The target is a YqgF/RNase H-like domain-containing protein.

Target sequence: MIRVGIDCGVKTGFAVAEKGVLNRVETLTITKAMEEEKLLHAQDPDLVVRIEDARLRTWFGSADARQAKSGAGVREGVGSVKRDCSIWEQFCIEQGIKYELVHPAANMTKTKSDYFNRITGWIGRTSEHGRDAGMLVHGRLK

Starting minibinder sequence: SEERERFLGDLPNFLRDFENARRSGEDVKDVTEEWIDDADKDDDAVSIALGRLLRRILAAARAA

Every structure and effect reported here rests on a model's prediction of the interface, not on measurement.

Trial 1 makes two swaps in the binder, S24N in helix 1 and E34A in helix 2, and the modelled interaction gets weaker. S24 only grazes target T29 and K32, whereas E34 lies against target K11 and forms a salt bridge with it. The model cannot place the variant reliably. Losing that charge pair is a plausible cause, though the swaps are not tested separately. The starting design remains the parent sequence.

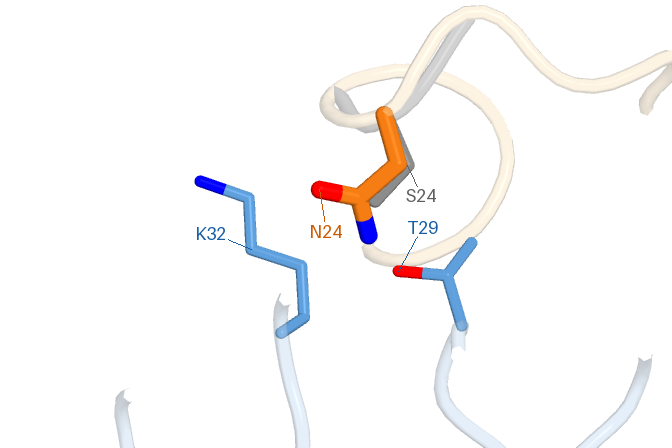
S24N near target T29 and K32, with the variant laid onto the earlier pose; the old side chain is gray, the new one orange and target residues blue. Only one of the repeated predictions is pictured each time, with dashes for its possible hydrogen bonds; the text follows the consensus of the predictions, so the two can differ.

Trial 2 makes D37A in helix 2, and the modelled interaction gets stronger. Neither aspartate nor alanine keeps a steady contact with the target here, so contacts do not explain the gain. Alanine favors helices and removes a charge from a very acidic stretch, which may steady helix 2. D37A joins the parent sequence.

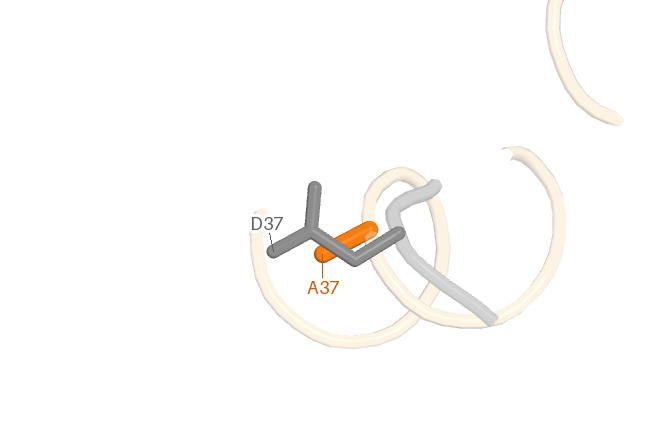
D37A on the binder, with no target residue close enough to draw.

Trial 3 pairs W35Y with A39W, both in helix 2. By the model, this design is far less likely to bind. In the parent sequence, W35 rests against target R125 and T126, and A39 against R125. The variant has no dependable pose. A tryptophan in place of a methyl group could crowd the arginine, but this trial alone cannot separate the swaps, and neither is kept.

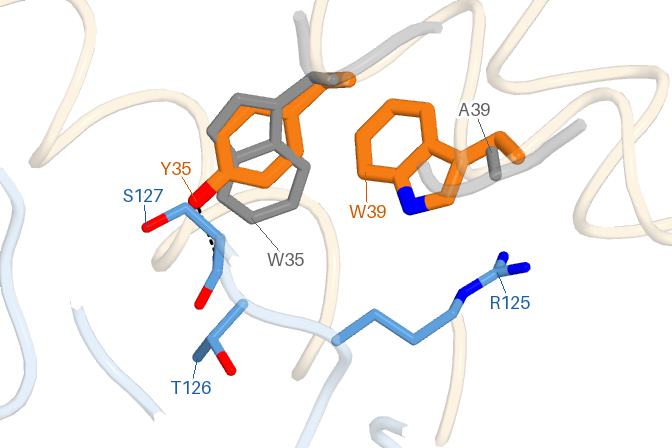
W35Y and A39W beside target R125, T126 and S127.

In trial 4, N13Y in helix 1 makes the modelled interaction much weaker. N13 hydrogen bonds to the backbone of target I123 and R125, and with tyrosine there the model finds no convincing placement. A short amide can both donate and accept hydrogen bonds close to a backbone, a geometry that a long aromatic side chain probably cannot match. N13 stays.

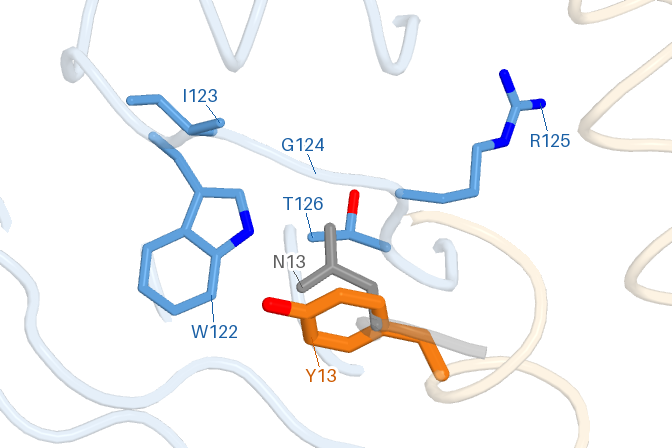
N13Y with target W122, I123, G124, R125 and T126.

Trial 5 combines E5I in helix 1 with D42L in the loop after helix 2, and predicted binding becomes far less likely. E5 only brushes target I123, while D42 forms a salt bridge with target R125. The variant's pose is uncertain. Leucine cannot balance the arginine's charge, which makes D42L the likelier cause, although it is not isolated. Both swaps are dropped.

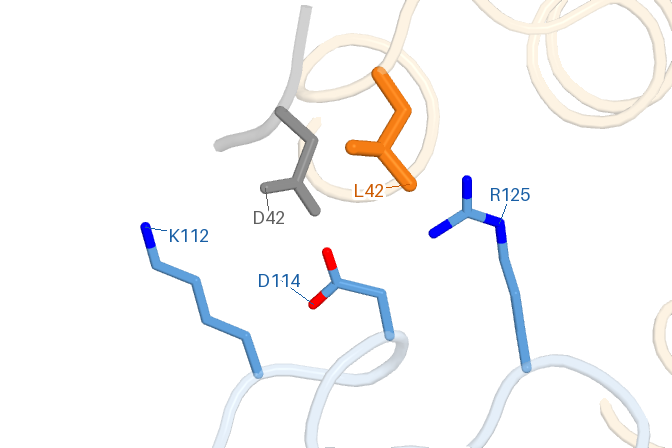
D42L with target K112, D114 and R125.

Trial 6 combines W35Y with A61L in helix 3, and the modelled interaction gets much stronger. W35 lay against target R125 and T126. Y35 keeps the T126 contact and adds a hydrogen bond to the backbone of target S127. Binder N13 also gains a hydrogen bond to the backbone of target G124 and settles against R125 and T126. Position 61 has no lasting target contact before or after.

Tyrosine may suit this target loop because it offers both a ring for packing and a hydroxyl for the exposed backbone, though L61 could contribute through the binder's fold. The result also points to A39W as the likely problem in trial 3. W35Y and A61L enter the parent sequence alongside D37A.

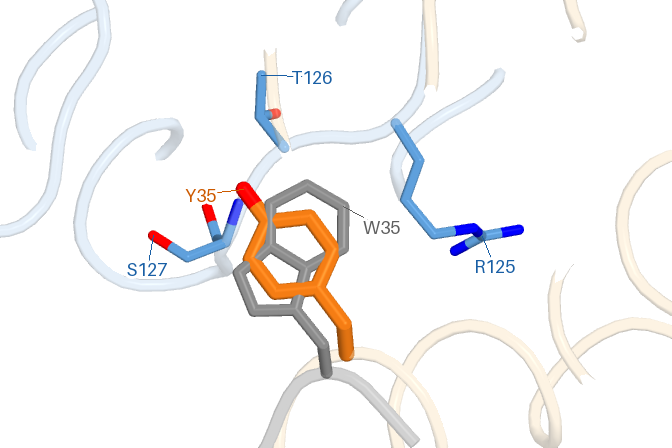
W35Y beside target R125, T126 and S127.

With E5R in trial 7, the modelled interaction is essentially unchanged. Arginine, like the glutamate before it, makes only glancing contact with target I123. Tolerance of a charge reversal suggests that charge matters little at this edge of the interface. The parent sequence keeps E5.

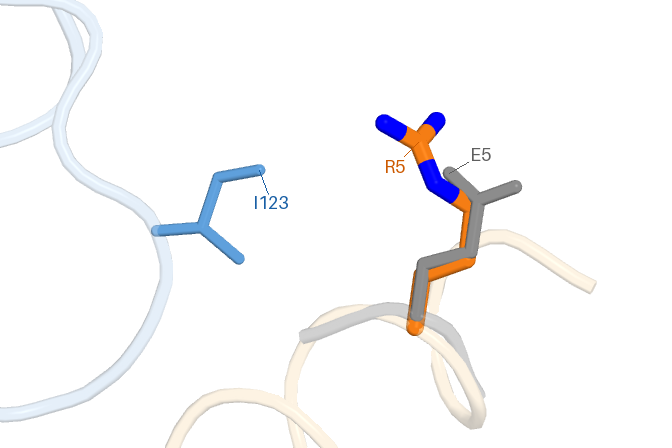
E5R near target I123.

Trial 8 introduces R6M in helix 1 and E34Y in helix 2, giving a much weaker modelled interaction. R6 skims target I123 and G124, and E34 pairs with target K11. No reliable pose emerges for the variant. As in trial 1, the acid facing the lysine is gone, but the loss of R6 may matter too. Neither swap is carried forward.

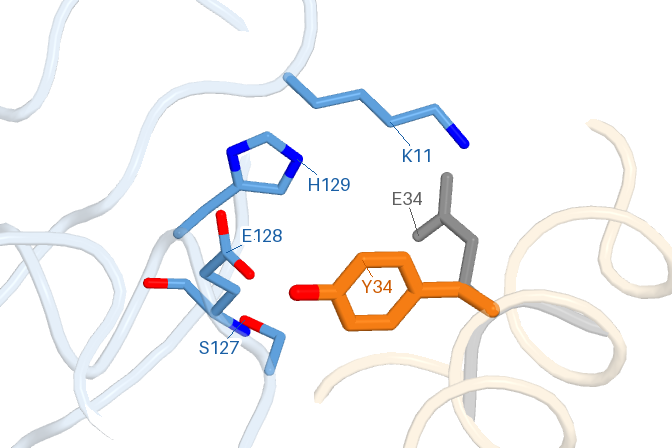
E34Y, laid onto the earlier pose, with target K11, S127, E128 and H129.

Trial 9 tests D17E in helix 1 with A39Y in helix 2, and the model rates binding far less likely. D17 lies against target T27 and hydrogen bonds to its backbone. The longer E17 keeps that bond, rests on target E26 instead and adds a hydrogen bond to target S127. Y39 still contacts target R125, and binder D10 gains packing there.

Elsewhere, binder N13 loses its hydrogen bond to target W122 and its packing against R125 and T126. Like charges also come together, binder K41 near target R131 and binder D42 near target D114. The larger side chains seem to shift the fit, so that local gains cost better contacts nearby. Both swaps are discarded.

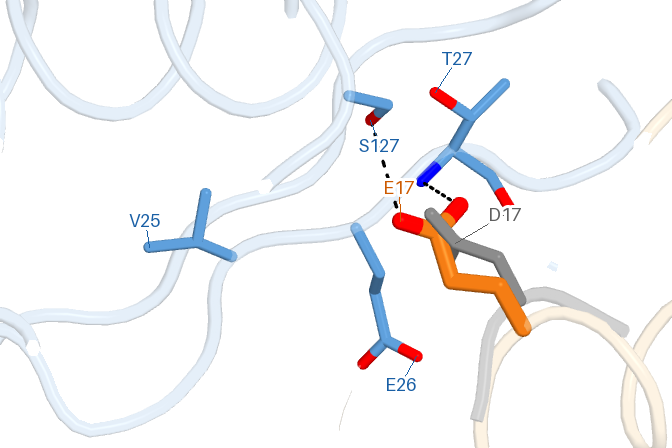
D17E with target V25, E26, T27 and S127.

Trial 10 places G9S and D17T in helix 1. The modelled interaction weakens sharply. G9 has only marginal contact with target I123 and G124, while D17 bonds to the backbone of target T27. The model cannot settle on a placement for the variant. Branched threonine may fail to reproduce aspartate's hydrogen bond, or serine may need room that glycine left free. The parent sequence is unchanged.

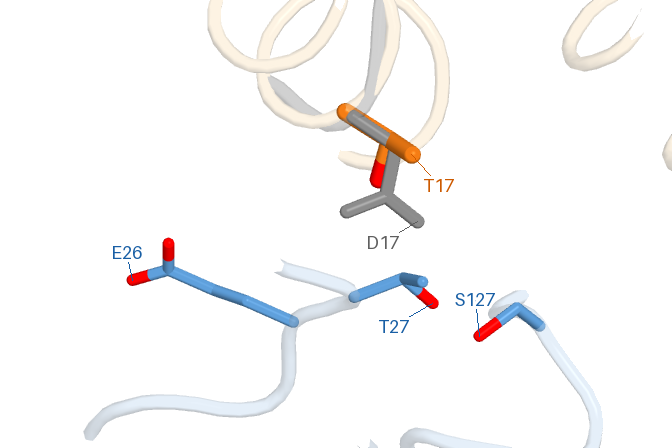
D17T, laid onto the earlier pose, with target E26, T27 and S127.

Trial 11 places D10S and S24A in helix 1, and the design is more likely to bind, by the model. S10 preserves the hydrogen bond that D10 made to the backbone of target R125 and also nestles against G124 and R125. A24, like S24, hardly reaches target T29 and K32. Binder N13 gives up its bond to the target G124 backbone. A small neutral serine may fit the loop more closely, though alanine could also help by stabilizing the helix. Both swaps pass into the parent sequence.

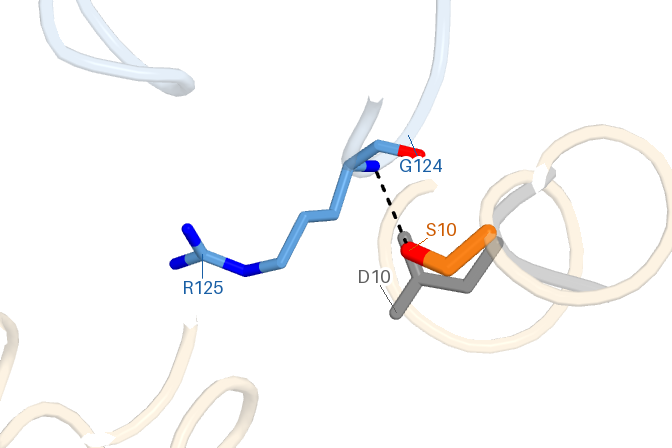
D10S beside target G124 and R125.

Trial 12 makes E26Q in the binder loop between helices 1 and 2, and predicted binding is about as likely as before. Glutamine leans on target T29 just as glutamate does, so this contact seems to depend more on shape than on charge. The swap is not adopted.

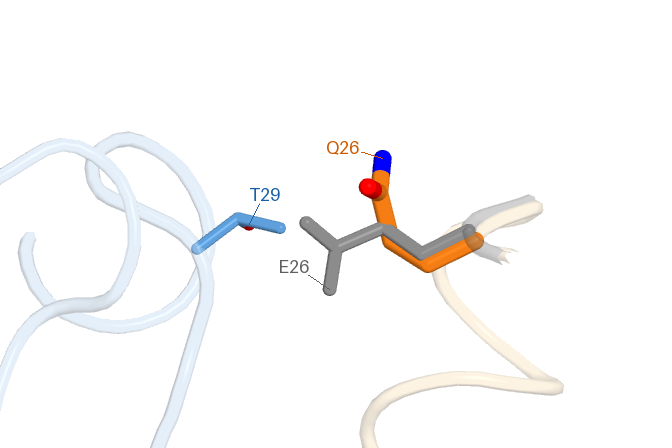
Binder E26Q next to target T29.

In trial 13, E34P leaves the modelled interaction much weaker. Proline loses both the packing and the salt bridge with target K11. Binder N20 also loses its hydrogen bond to the backbone of target T27, and binder Y35 and D38 no longer pack against target R125. These wider losses suggest that proline distorts helix 2 in addition to removing a useful charge. E34 is retained.

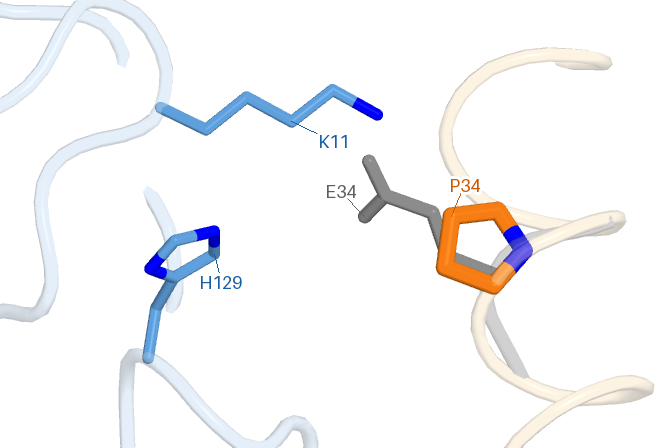
E34P with target K11 and H129.

Trial 14 tries R6V alone, and by the model binding is far less likely. R6 makes only faint contact with target G124 and R125, yet the variant cannot be placed with confidence. The contacts do not account for so large an effect. One possibility is that valine, a poorer helix former, unsettles the start of helix 1. The parent sequence keeps R6.

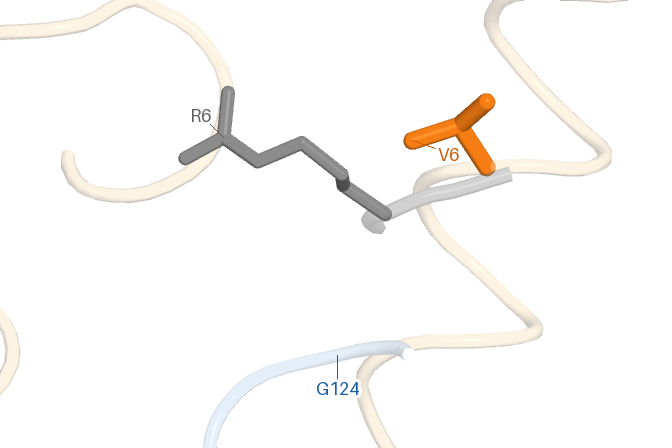
R6V, laid onto the earlier pose, near target G124.

Trial 15 joins R16Q in helix 1 to Y35Q in helix 2, and the modelled interaction gets far weaker. R16 lies against target E26. Y35 now spans target R125, T126 and S127 and bonds to the S127 backbone. The variant yields no trustworthy pose. Glutamine can hydrogen bond, but it lacks both tyrosine's flat surface and arginine's charge, so either swap could be responsible. Neither is kept.

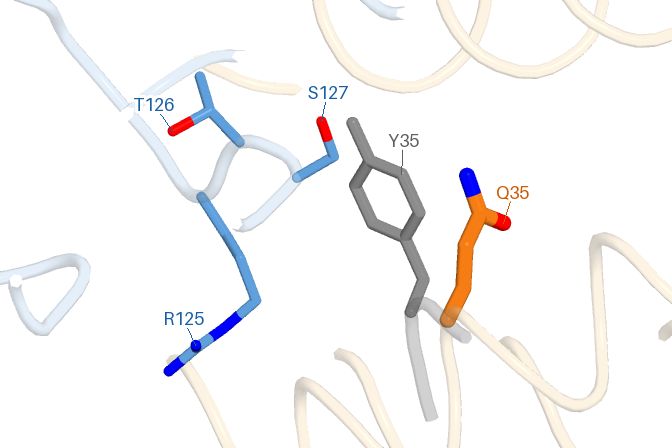
Y35Q beside target R125, T126 and S127.

Trial 16 makes R6P in helix 1 and D30A in helix 2. The model finds this design much less likely to bind. Both original residues are peripheral, R6 near target G124 and R125 and D30 near target K11, so their contacts say little about why the pose becomes uncertain. Proline may disrupt helix 1, although helix preference alone would not explain a cost from methionine in trial 8. Both swaps are set aside.

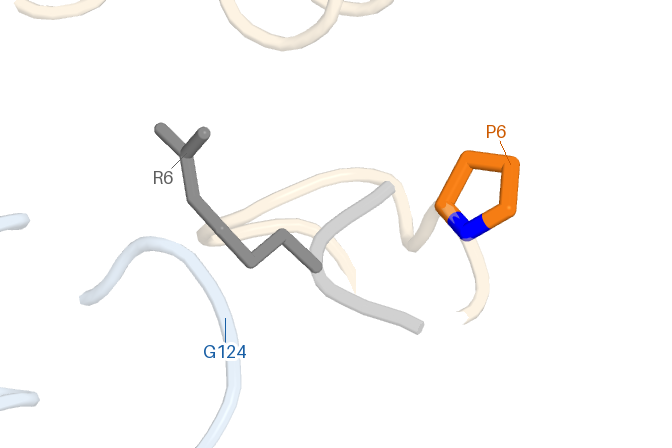
R6P, laid onto the earlier pose, near target G124.

With N13S in trial 17, the modelled interaction gets much weaker. N13 hydrogen bonds to target W122 and to the backbone of I123 and R125, while fitting against R125 and T126. The serine variant has no well-defined placement. Serine is polar but probably too short to bridge these partners, and together with trial 4 this suggests that the site needs both the size and the amide of asparagine. N13 remains.

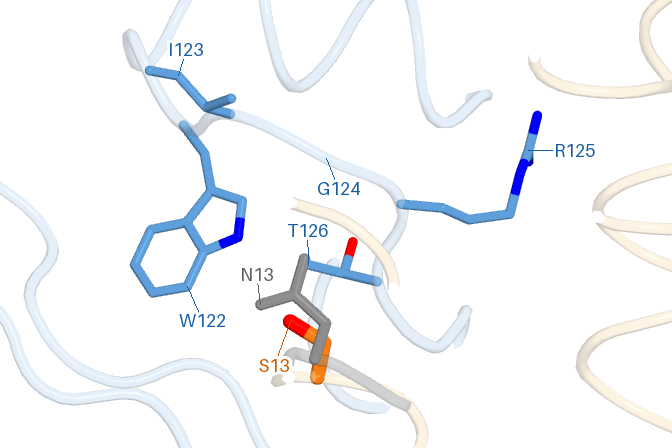
N13S with target W122, I123, G124, R125 and T126.

Trial 18 combines Y35F and K41D in helix 2, and predicted binding becomes far less likely. Phenylalanine lacks the hydroxyl available to Y35 for bonding to the target S127 backbone. K41 forms a salt bridge with target E128, which aspartate would be expected to repel. The variant has no reliable pose, and either change could explain the result. The parent sequence stands.

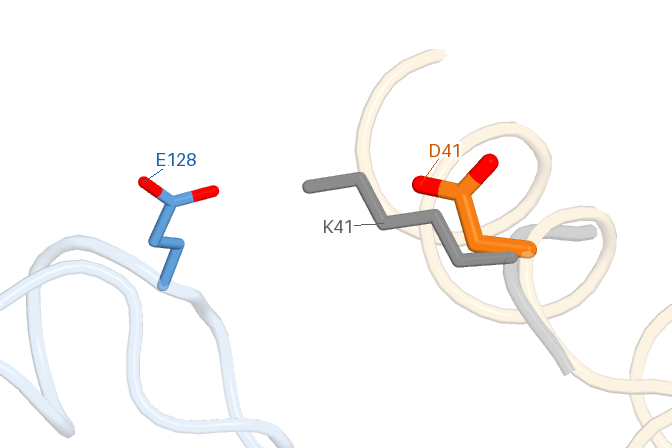
K41D, laid onto the earlier pose, near target E128.

The best design overall is the one from trial 11, which carries D10S, S24A, W35Y, D37A and A61L. Its modelled interaction is much stronger than that of the starting design, and its interface is predicted with confidence.

Final sequence: SEERERFLGSLPNFLRDFENARRAGEDVKDVTEEYIADADKDDDAVSIALGRLLRRILAALRAA

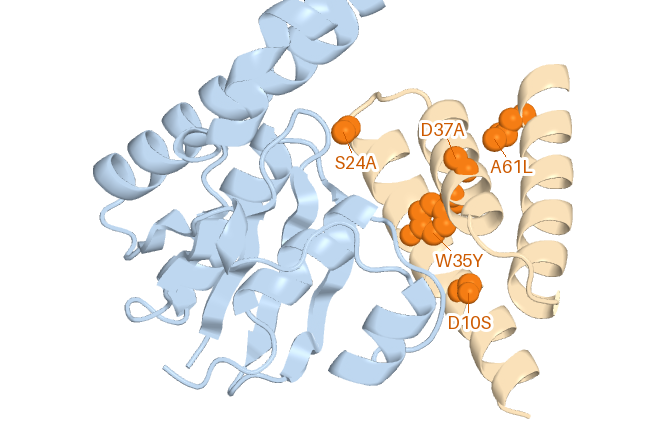
The whole final complex, with the target pale blue, the binder pale orange and the side chains that differ from the start as orange spheres.

The predictions favor a binder that grips the target loop from W122 to S127 and surrounds R125. On the binder, that means asparagine at 13 and a small polar residue such as serine at 10 to meet the loop's backbone, with tyrosine at 35 to pack and hydrogen bond. Acids at 38 and 42 pair with target R125 and also reach R131 and K112, respectively. Binder A39 and L50 pack against the same arginine, and S47 hydrogen bonds to it.

Around this center, the favored design uses binder R16, D17 and N20 along the target strand from E26 to L28. It also matches charges, with binder E34 facing target K11 and binder K41 facing target E128. Several of these preferences rest on paired swaps or on contacts alone, so they are less certain than the preference for N13. Away from the main contacts, the model prefers alanine to aspartate at binder position 37, and it tolerates arginine at 5 and glutamine at 26.

The predictions argue against bulky residues at binder position 39, replacing N13 or D17, removing the charge pairs, and putting proline at 6 or 34. They also favor keeping binder R6, since every design that replaces it is predicted to bind much more weakly, despite how little it touches the target.